# A nanobody against a BON domain helix

An arginine sat midway along the helical stretch that this nanobody faced, with polar and charged residues to one side and mostly aliphatic ones to the other. The target was a BON domain-containing protein from Pseudomonadota. All structures here were computed, and every outcome reflects a prediction about the interface rather than a measured affinity.

Target sequence: MRKIKVAATAAILTTSTLVMAASQGMSPHSSVLEQCASALTTMDIQARLWMANEIPAHRISVTTNGRVVTLAGEVSSKTAQDKAIRIATLARDVDRVIDNLQVTSL

Starting nanobody: QVQLVESGGGLVQAGGSLRLSCAASRSIFDILVMGWYRQAPGKQRELVADIYSSGSTDYADSVKGRFTIARDNAKNTAYLQMNSLKPEDTAVYYCNAIRLSFPSKELWGQGTQVTVSS

Backbone model:
């Protein structure tokens, strides 16, 4: 369960956290830093989806793996699909978006 | 390198029309959306109109019914037909494109001045 990138990590990820990992004599573990960055990216995209009026954000799952974001789930229209892809594409630290959304008429 | 090339701006009397064009300098096959933003002096840049590769469009409320955006996917070109122009439409108009490719996801034109005299 214990993810370094839990909500507290998003709120308290600071320069001090990175310095402390390095100062403990450990090589900065890239997977821990990547998991924290991925969680921040996921949360940013999720928040933007919820703020968008035409997108059923509760039906969309956002998965971030490195700098690649996967959108999956259901949207109500091609327009909603297009807007969701735009939101993920413009997010910080995203290089590519994989579109696994299905358009489902309601 | 891909650049957006804008044309069609200028000075026009209130009630007149202008047609803006924006073309990508090279063939691009992954443009998700093209559109226009404008910035008047002392104001924030605002969306005017977007058109997605799917044909979906968005317009600012202040331009609905007067402006029409169209897209030629084969030419990677967007057109903004601006009718019934008002002095408050005076601004620098910027073309914008969002592509899915890694190196340059968001492209901006240099801007073209549109001035509407009363």
């Amino acid at each position: 369960m214990r993810k370094i990138k839990v909500a507290a990590t998003a709120a308290i990820l600071t320069t001090s956290t990175l310095v402390m990992a390095a100062s403990q004599g450990m090589s900065p573990h890239s997977s821990v830093l990547e998991q924290c960055a991925s969680a921040l990216t996921t949360m940013d995209i999720q928040a933007r989806l919820w703020m968008a009026n035409e997108i059923p954000a509760h039906r969309i799952s956002v998965t971030t793996n490195g700098r690649v974001v996967t959108l999956a789930g259901e949207v109500s229209s091609k327009t909603a699909q297009d807007k969701a892809i735009r939101i993920a594409t413009l997010a910080r630290d995203v290089d590519r978006v994989i579109d696994n959304l299905q358009v489902t008429s309601l | 390198q891909v650049q957006l090339v804008e044309s069609g701006g200028g000075l026009v009397q209130a009630g007149g029309s202008l047609r803006l064009s924006c073309a990508a300098s090279r063939s691009i096959f992954d443009i998700l959306v093209m559109g226009w933003y404008r910035q008047a002096p002392g104001k924030q840049r605002e969306l005017v109109a977007d058109i997605y590769s799917s044909g979906s469009t968005d317009y600012a409320d202040s331009v609905k019914g007067r402006f029409t955006i169209a897209r030629d996917n084969a030419k990677n070109t967007a057109y903004l037909q601006m009718n019934s122009l008002k002095p408050e439409d005076t601004a620098v108009y910027y073309c914008n494109a969002i592509r899915l490719s890694f190196p340059s996801k968001e492209l901006w034109g240099q801007g073209t001045q549109v001035t509407v005299s009363s």

Numbering is sequential along each chain rather than following an antibody scheme. Each variant was built on, and compared with, the best design so far, called the template.

## Around Arg86

In the starting model, target Arg86 formed a salt bridge with binder Asp50 and hydrogen bonds with binder Tyr37 and Tyr52. CDR2 ran along target Lys78, Thr79, Asp82 and Lys83, while CDR3 reached target Thr89, Leu90, Val94 and Asp95.

What L32H+Y52F+I98V did to predicted binding was strengthen it. In CDR1, His32 kept the leucine's packing on target Ile85 and Arg86 and added contact with Asp82, including a hydrogen bond to its backbone. Phe52 gave up the tyrosine's hydrogen bond to Arg86 but extended its packing to target Lys83, while Val98 touched Arg86 and Leu90 as isoleucine had. The histidine's polar ring may have helped, though the replacements were not separated. All three entered the template.

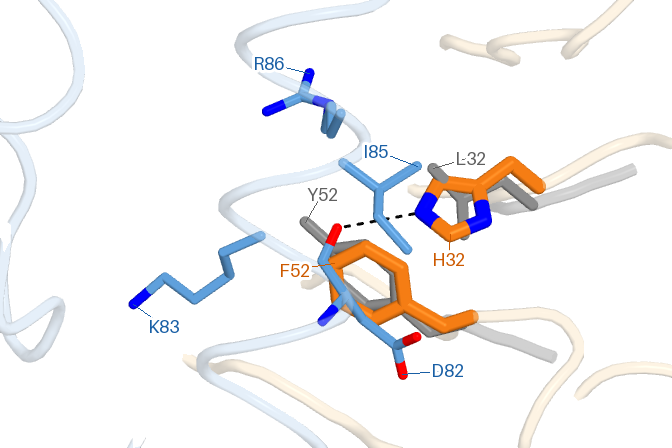
L32H and Y52F beside target Asp82, Lys83, Ile85 and Arg86, with old side chains in gray, new ones in orange and target residues in blue. In every panel, a dashed line is a polar contact in that particular model; some don't hold up in repeat predictions, and the text doesn't count them.

The binder was next changed by F29S+D50E, and predicted binding was enhanced. Neither residue at CDR1 position 29 touched the target steadily. Glu50 kept the salt bridge to target Arg86, although that arginine lost its hydrogen bonds to binder Tyr37 and Asn96 and its packing with Phe52. A longer acid may meet the arginine more comfortably, but the contacts did not explain the gain. Both replacements were kept.

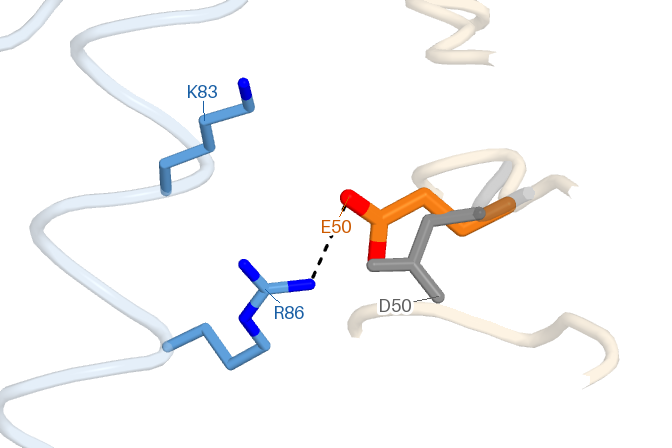
D50E with target Lys83 and Arg86.

Carrying V33A, the binder formed a stronger modelled interaction than the template did. Val33 in CDR1 had pressed against target Arg86; alanine made no steady contact, and the hydrogen bond from binder Tyr37 to the arginine returned. Removing the branched side chain probably gave Arg86 room among its polar partners. Ala33 was carried forward.

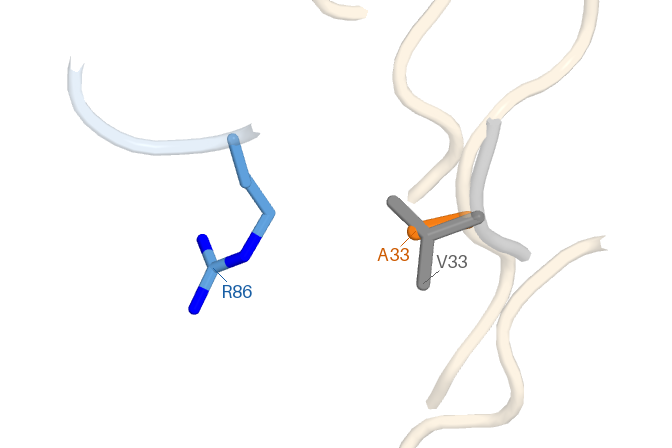
V33A next to target Arg86.

## CDR3 and the helix face

With F102Y, the binder's predicted affinity held steady. Phe102 in CDR3 had lain against target Asp95 in the starting model, but that contact had since lapsed, and tyrosine made no lasting one either. The added hydroxyl apparently had no partner, and Phe102 stayed.

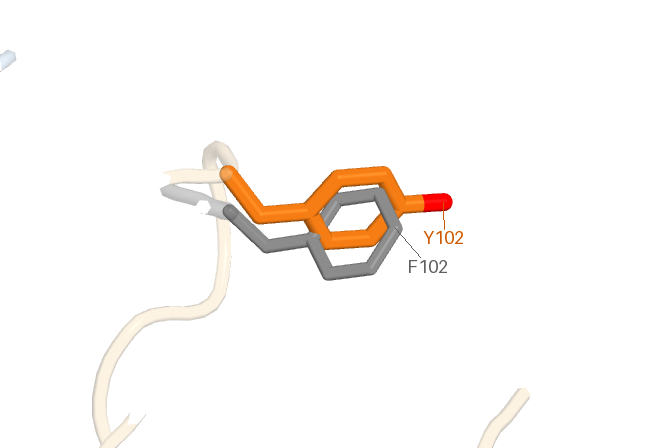
F102Y, with no target residue near enough to be drawn.

For A33W+S54D+E106K, the computed verdict was a severely impaired binder. No reliable pose emerged, leaving only the template's contacts to reason from. Tryptophan may have crowded target Arg86, and Asp54 put a negative charge where serine had hydrogen-bonded to target Asp82. Lys106 reversed the charge of a CDR3 residue resting on target Leu90. Any of these could have been responsible, and none was kept.

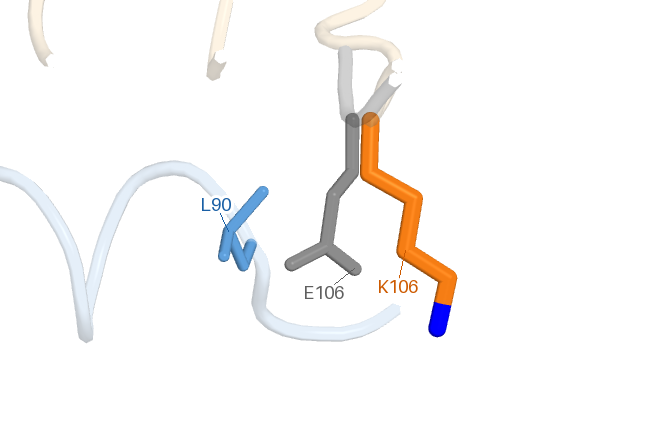
E106K near target Leu90, with the variant laid onto the template's pose.

Against the template, A33F+T57A lost heavily on predicted affinity. The complex could not be modelled with confidence. Thr57 in CDR2 had only grazed target Thr79, while phenylalanine added bulk where trimming had helped. Crowding of target Arg86 was a plausible cause, though T57A could not be excluded. The template stood.

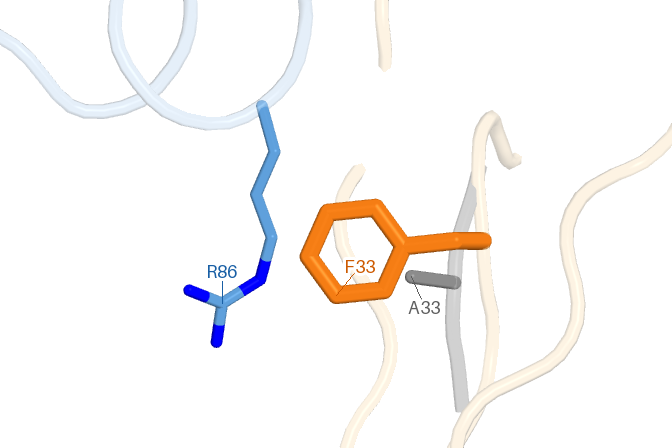
A33F beside target Arg86.

What F52L+S56F+R99K did to predicted binding was weaken it sharply. Again the pose was uncertain. Leucine removed the flat ring lying across target Asp82, Lys83 and Arg86, and Phe56 removed a hydroxyl that had bonded to Asp82. Arg99 had scarcely reached target Thr89, so the CDR2 replacements seemed the likelier causes. The variant was dropped.

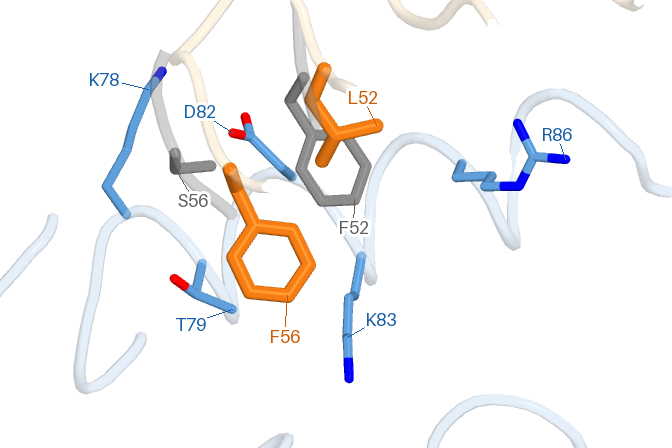
S56F and F52L along target Lys78, Thr79, Asp82, Lys83 and Arg86.

The binder was then changed in CDR3 by R99V+L100P, and what followed was a predicted improvement. Val99 had no steady contact, but Pro100 settled against target Thr89, where leucine had only brushed Ile85, Thr89 and Asp95. The gain came despite binder Lys105 losing its hydrogen bonds to the backbone of target Thr89 and Val94, and binder Tyr37 losing its bond to Arg86. Proline may have stiffened the loop in a useful shape, although its effect was not isolated. Both replacements joined the template.

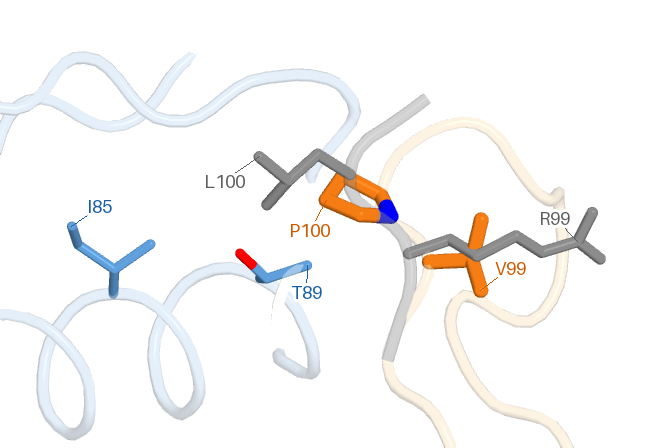
L100P and R99V near target Ile85 and Thr89.

## The CDR2 surface

Carrying F52Y, the binder roughly matched the template in predicted affinity. Either ring covered target Asp82, Lys83 and Arg86. Binder Tyr37 and Asn96 regained hydrogen bonds to Arg86 and binder Asp58 lost its packing on target Thr79, with no net benefit. The ring seemed to matter more than the hydroxyl, and Phe52 remained.

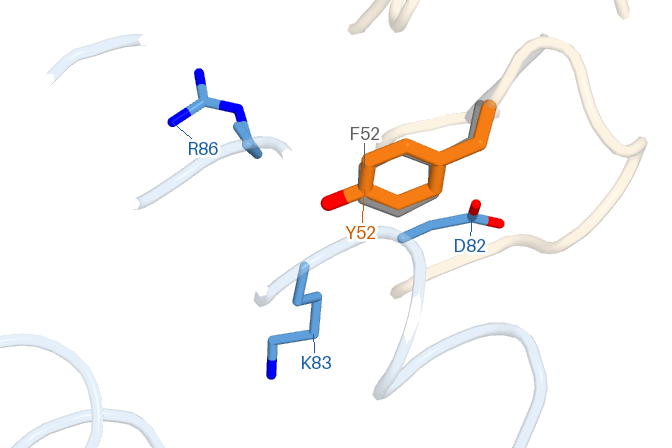
F52Y over target Asp82, Lys83 and Arg86.

When the binder was modified through E50I+S54M, its predicted affinity fell steeply. No dependable pose was found. Isoleucine could not replace the salt bridge to target Arg86, nor methionine the serine's hydrogen bond to target Asp82. Leaving those charges with hydrophobic neighbours was probably costly, and neither replacement was retained.

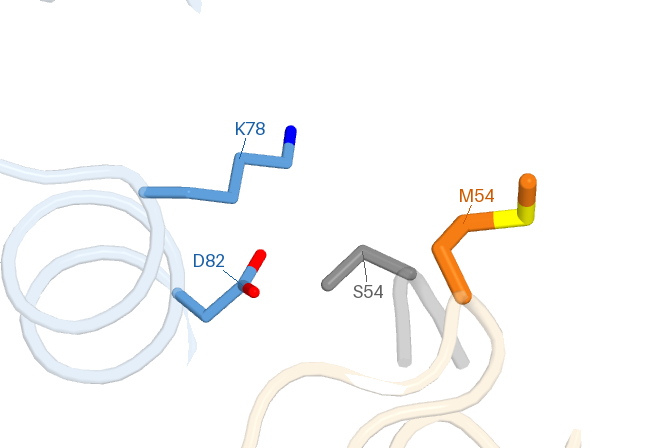
S54M near target Lys78 and Asp82, with the variant laid onto the template's pose.

The computed verdict on F52N+P100K was a much poorer binder. Its placement on the target was unresolved. Asparagine offered far less surface than the ring covering target Asp82, Lys83 and Arg86, and lysine replaced the rigid proline at target Thr89 with a flexible, charged chain. Either loss might have sufficed, and the template was unchanged.

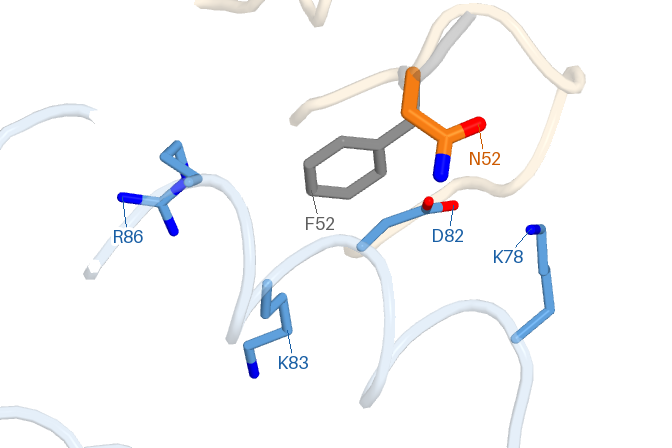
F52N facing target Lys78, Asp82, Lys83 and Arg86, with the variant laid onto the template's pose.

Against the template, T57A+D58H lost by a wide margin on predicted affinity. Asp58 had packed on target Thr79 and Lys83 and formed a salt bridge with the lysine; histidine made only glancing contact. The backbone hydrogen bond from position 57 to Thr79 also disappeared. Removing an acid from beside target Glu54 evidently did not compensate, suggesting that the attachments to Lys83 and Thr79 outweighed that repulsion. The pair was discarded.

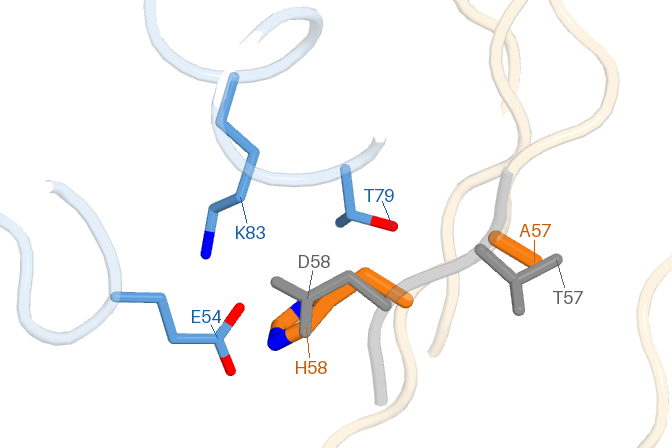
D58H and T57A near target Glu54, Thr79 and Lys83.

## Both flanks of the arginine

What H32Y+K105S+E106Q did to predicted binding was weaken it greatly. No trustworthy pose resulted. Tyrosine enlarged the ring that sat against target Asp82, Ile85 and Arg86, serine shortened the chain lying on target Thr89, and glutamine removed the charge beside target Leu90. Their contributions could not be separated, and none was adopted.

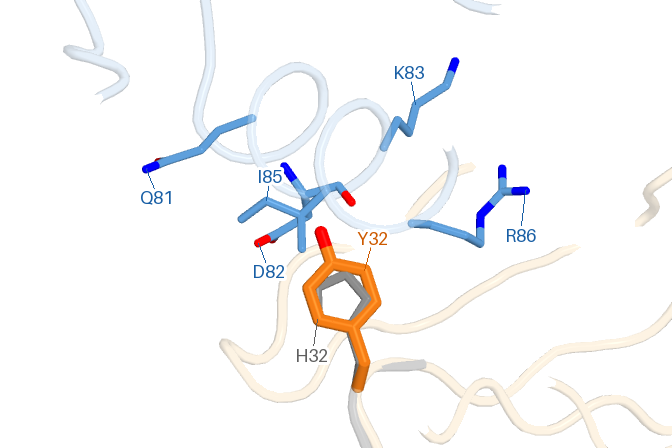
H32Y among target Gln81, Asp82, Lys83, Ile85 and Arg86, with the variant laid onto the template's pose.

The binder was changed by S56W alone, and predicted binding was impaired. Serine had fitted against target Lys78 and Thr79 while hydrogen-bonding to Asp82. Tryptophan kept only the Lys78 contact, and neighbouring binder Ser54 lost its own packing on that lysine. The position appeared to suit a small hydroxyl better than a large ring, consistent with the earlier Phe56 variant. Ser56 stayed.

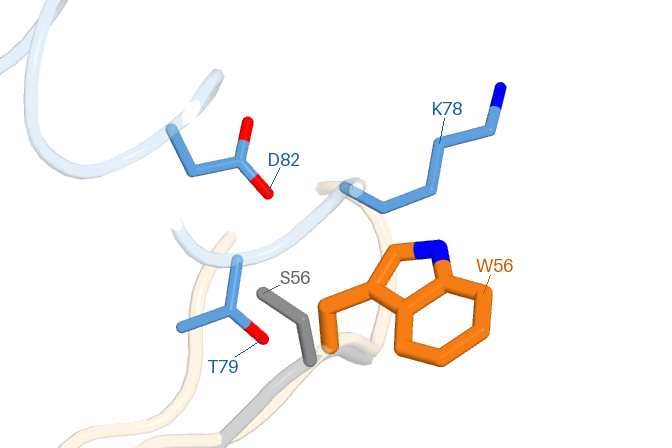
S56W beside target Lys78, Thr79 and Asp82.

Carrying H32Y+K105R, the binder formed a weaker modelled interaction than the template did. Tyr32 kept the hydrogen bond to the backbone of target Asp82 and added one to its side chain. Arg105 left target Thr89 for a salt bridge with Asp95 and bonds to the backbone of Val94 and Asp95. However, binder Ser54 and Ser56 both lost their packing on target Lys78, and binder Asp61 came near the like-charged target Glu54, which also paired with binder Lys64. The new polar contacts may have come at the price of a shifted fit, and the variant was set aside.

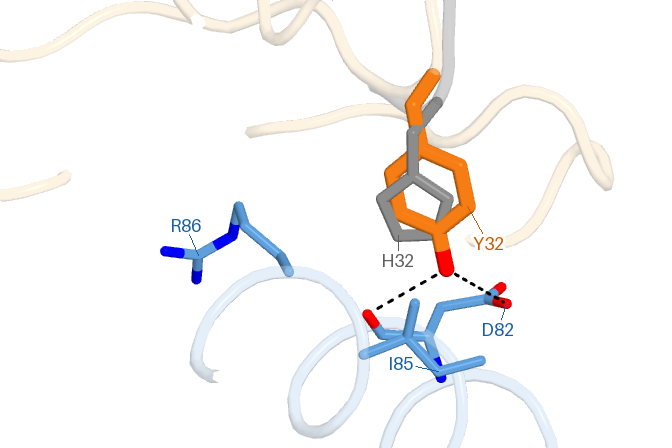
H32Y against target Asp82, Ile85 and Arg86.

Through A33L+E50D, the binder's predicted affinity dropped markedly. The modelling gave no convincing pose. Aspartate had bridged to target Arg86 in earlier designs, even alongside Val33, so suspicion fell more on leucine crowding the arginine, perhaps worsened by the shorter acid. Ala33 and Glu50 were retained.

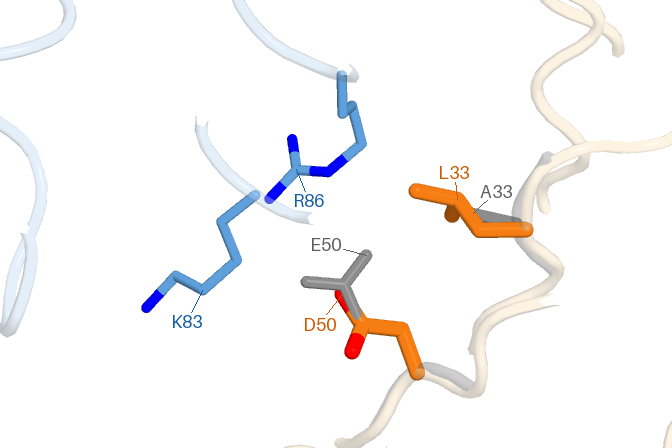
E50D and A33L near target Lys83 and Arg86, with the variant laid onto the template's pose.

For F52H+D58Q+V98T, the computed verdict was a badly weakened binder. Its pose could not be established. Histidine made the ring at position 52 smaller and more polar, glutamine removed the charge paired with target Lys83, and threonine put a hydroxyl where valine had met target Arg86 and Leu90. Each plausibly eroded an existing contact, and none was carried forward.

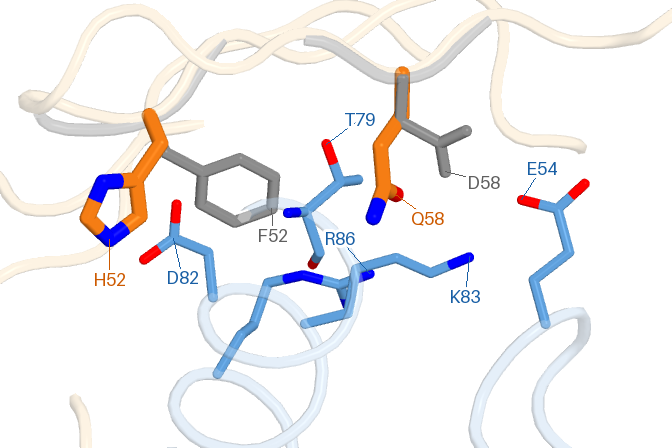
D58Q and F52H with target Glu54, Thr79, Asp82, Lys83 and Arg86, the variant laid onto the template's pose.

## CDR3 at Thr89 and Leu90

Against the template, E106G lost substantially on predicted affinity. Glutamate had packed on target Leu90, and glycine made no steady contact. Distant CDR2 contacts changed too: binder Ser56 traded its hydrogen bond to target Asp82 for one to Thr79 and left Lys78, while binder Thr57 lost its backbone bond. Lost packing or a more flexible backbone may have altered how the whole binder sat. Glu106 stayed.

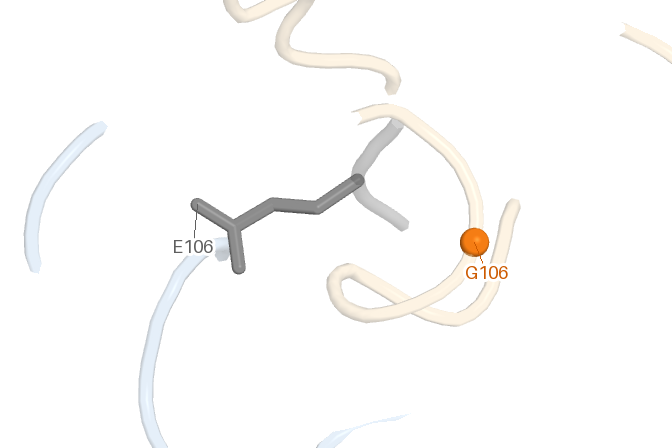
E106G, with the earlier binder laid onto the new pose and no target residue close enough to be drawn.

What K105F did to predicted binding was reduce it severely. Lysine had lain along target Thr89, whereas phenylalanine only skimmed Leu90, and binder Pro100 also came away from Thr89. New contacts from binder Phe102 to target Asp95 and from binder Ser104 to the Thr89 backbone did not make up the difference. The ring probably disturbed the loop's fit, and Lys105 remained.

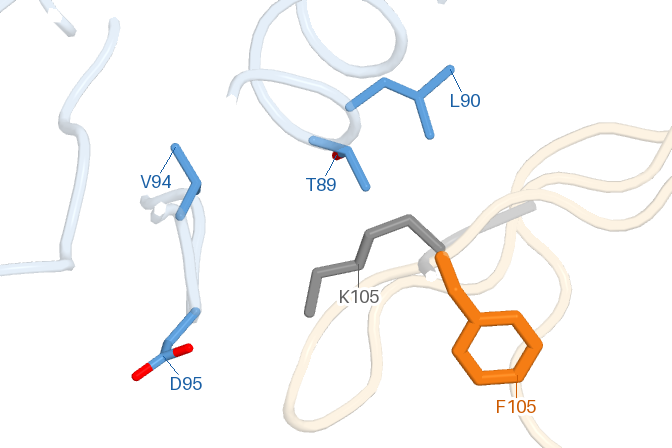
K105F near target Thr89, Leu90, Val94 and Asp95.

## What the site favored

The best design overall was the template established by R99V+L100P, carrying F29S+L32H+V33A+D50E+Y52F+I98V+R99V+L100P relative to the start. It was predicted to bind far better than the starting nanobody, with a confidently modelled interface.

Final nanobody: QVQLVESGGGLVQAGGSLRLSCAASRSISDIHAMGWYRQAPGKQRELVAEIFSSGSTDYADSVKGRFTIARDNAKNTAYLQMNSLKPEDTAVYYCNAVVPSFPSKELWGQGTQVTVSS

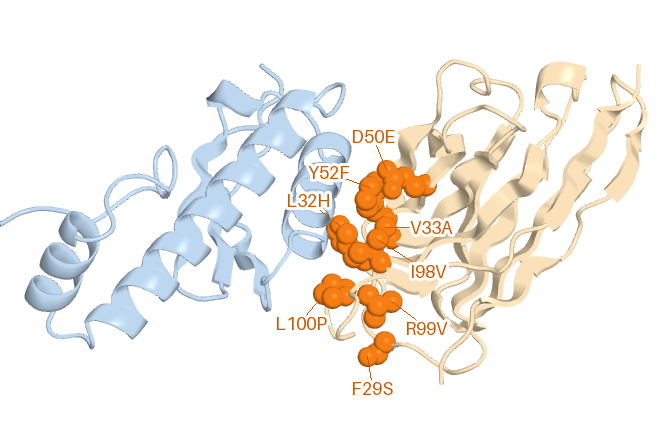
The whole final complex, with the target in pale blue, the binder in pale orange and side chains that differ from the start as orange spheres.

The predictions favored giving target Arg86 an acidic partner and room: glutamate at binder position 50 and alanine at 33. Around it, they favored histidine at 32 against target Asp82 and Ile85, and phenylalanine or tyrosine at 52 across Asp82, Lys83 and Arg86. Along CDR2, the preferred pattern was small hydroxyls at 54 and 56 for target Asp82, Thr57 beside target Thr79, and Asp58 for target Lys83. In CDR3, binder Val98, Pro100, Lys105 and Glu106 covered target Thr89 and Leu90.

The clearest things to avoid, each tested alone, were tryptophan at 56, phenylalanine at 105 and glycine at 106. Bulk at 33, loss of either acid at 50 or 58, and smaller side chains at 52 also accompanied poor predictions, though always alongside other replacements. Extra hydrogen bonds were an unreliable guide, and the predictions generally favored keeping CDR2 and CDR3 seated together along the helix.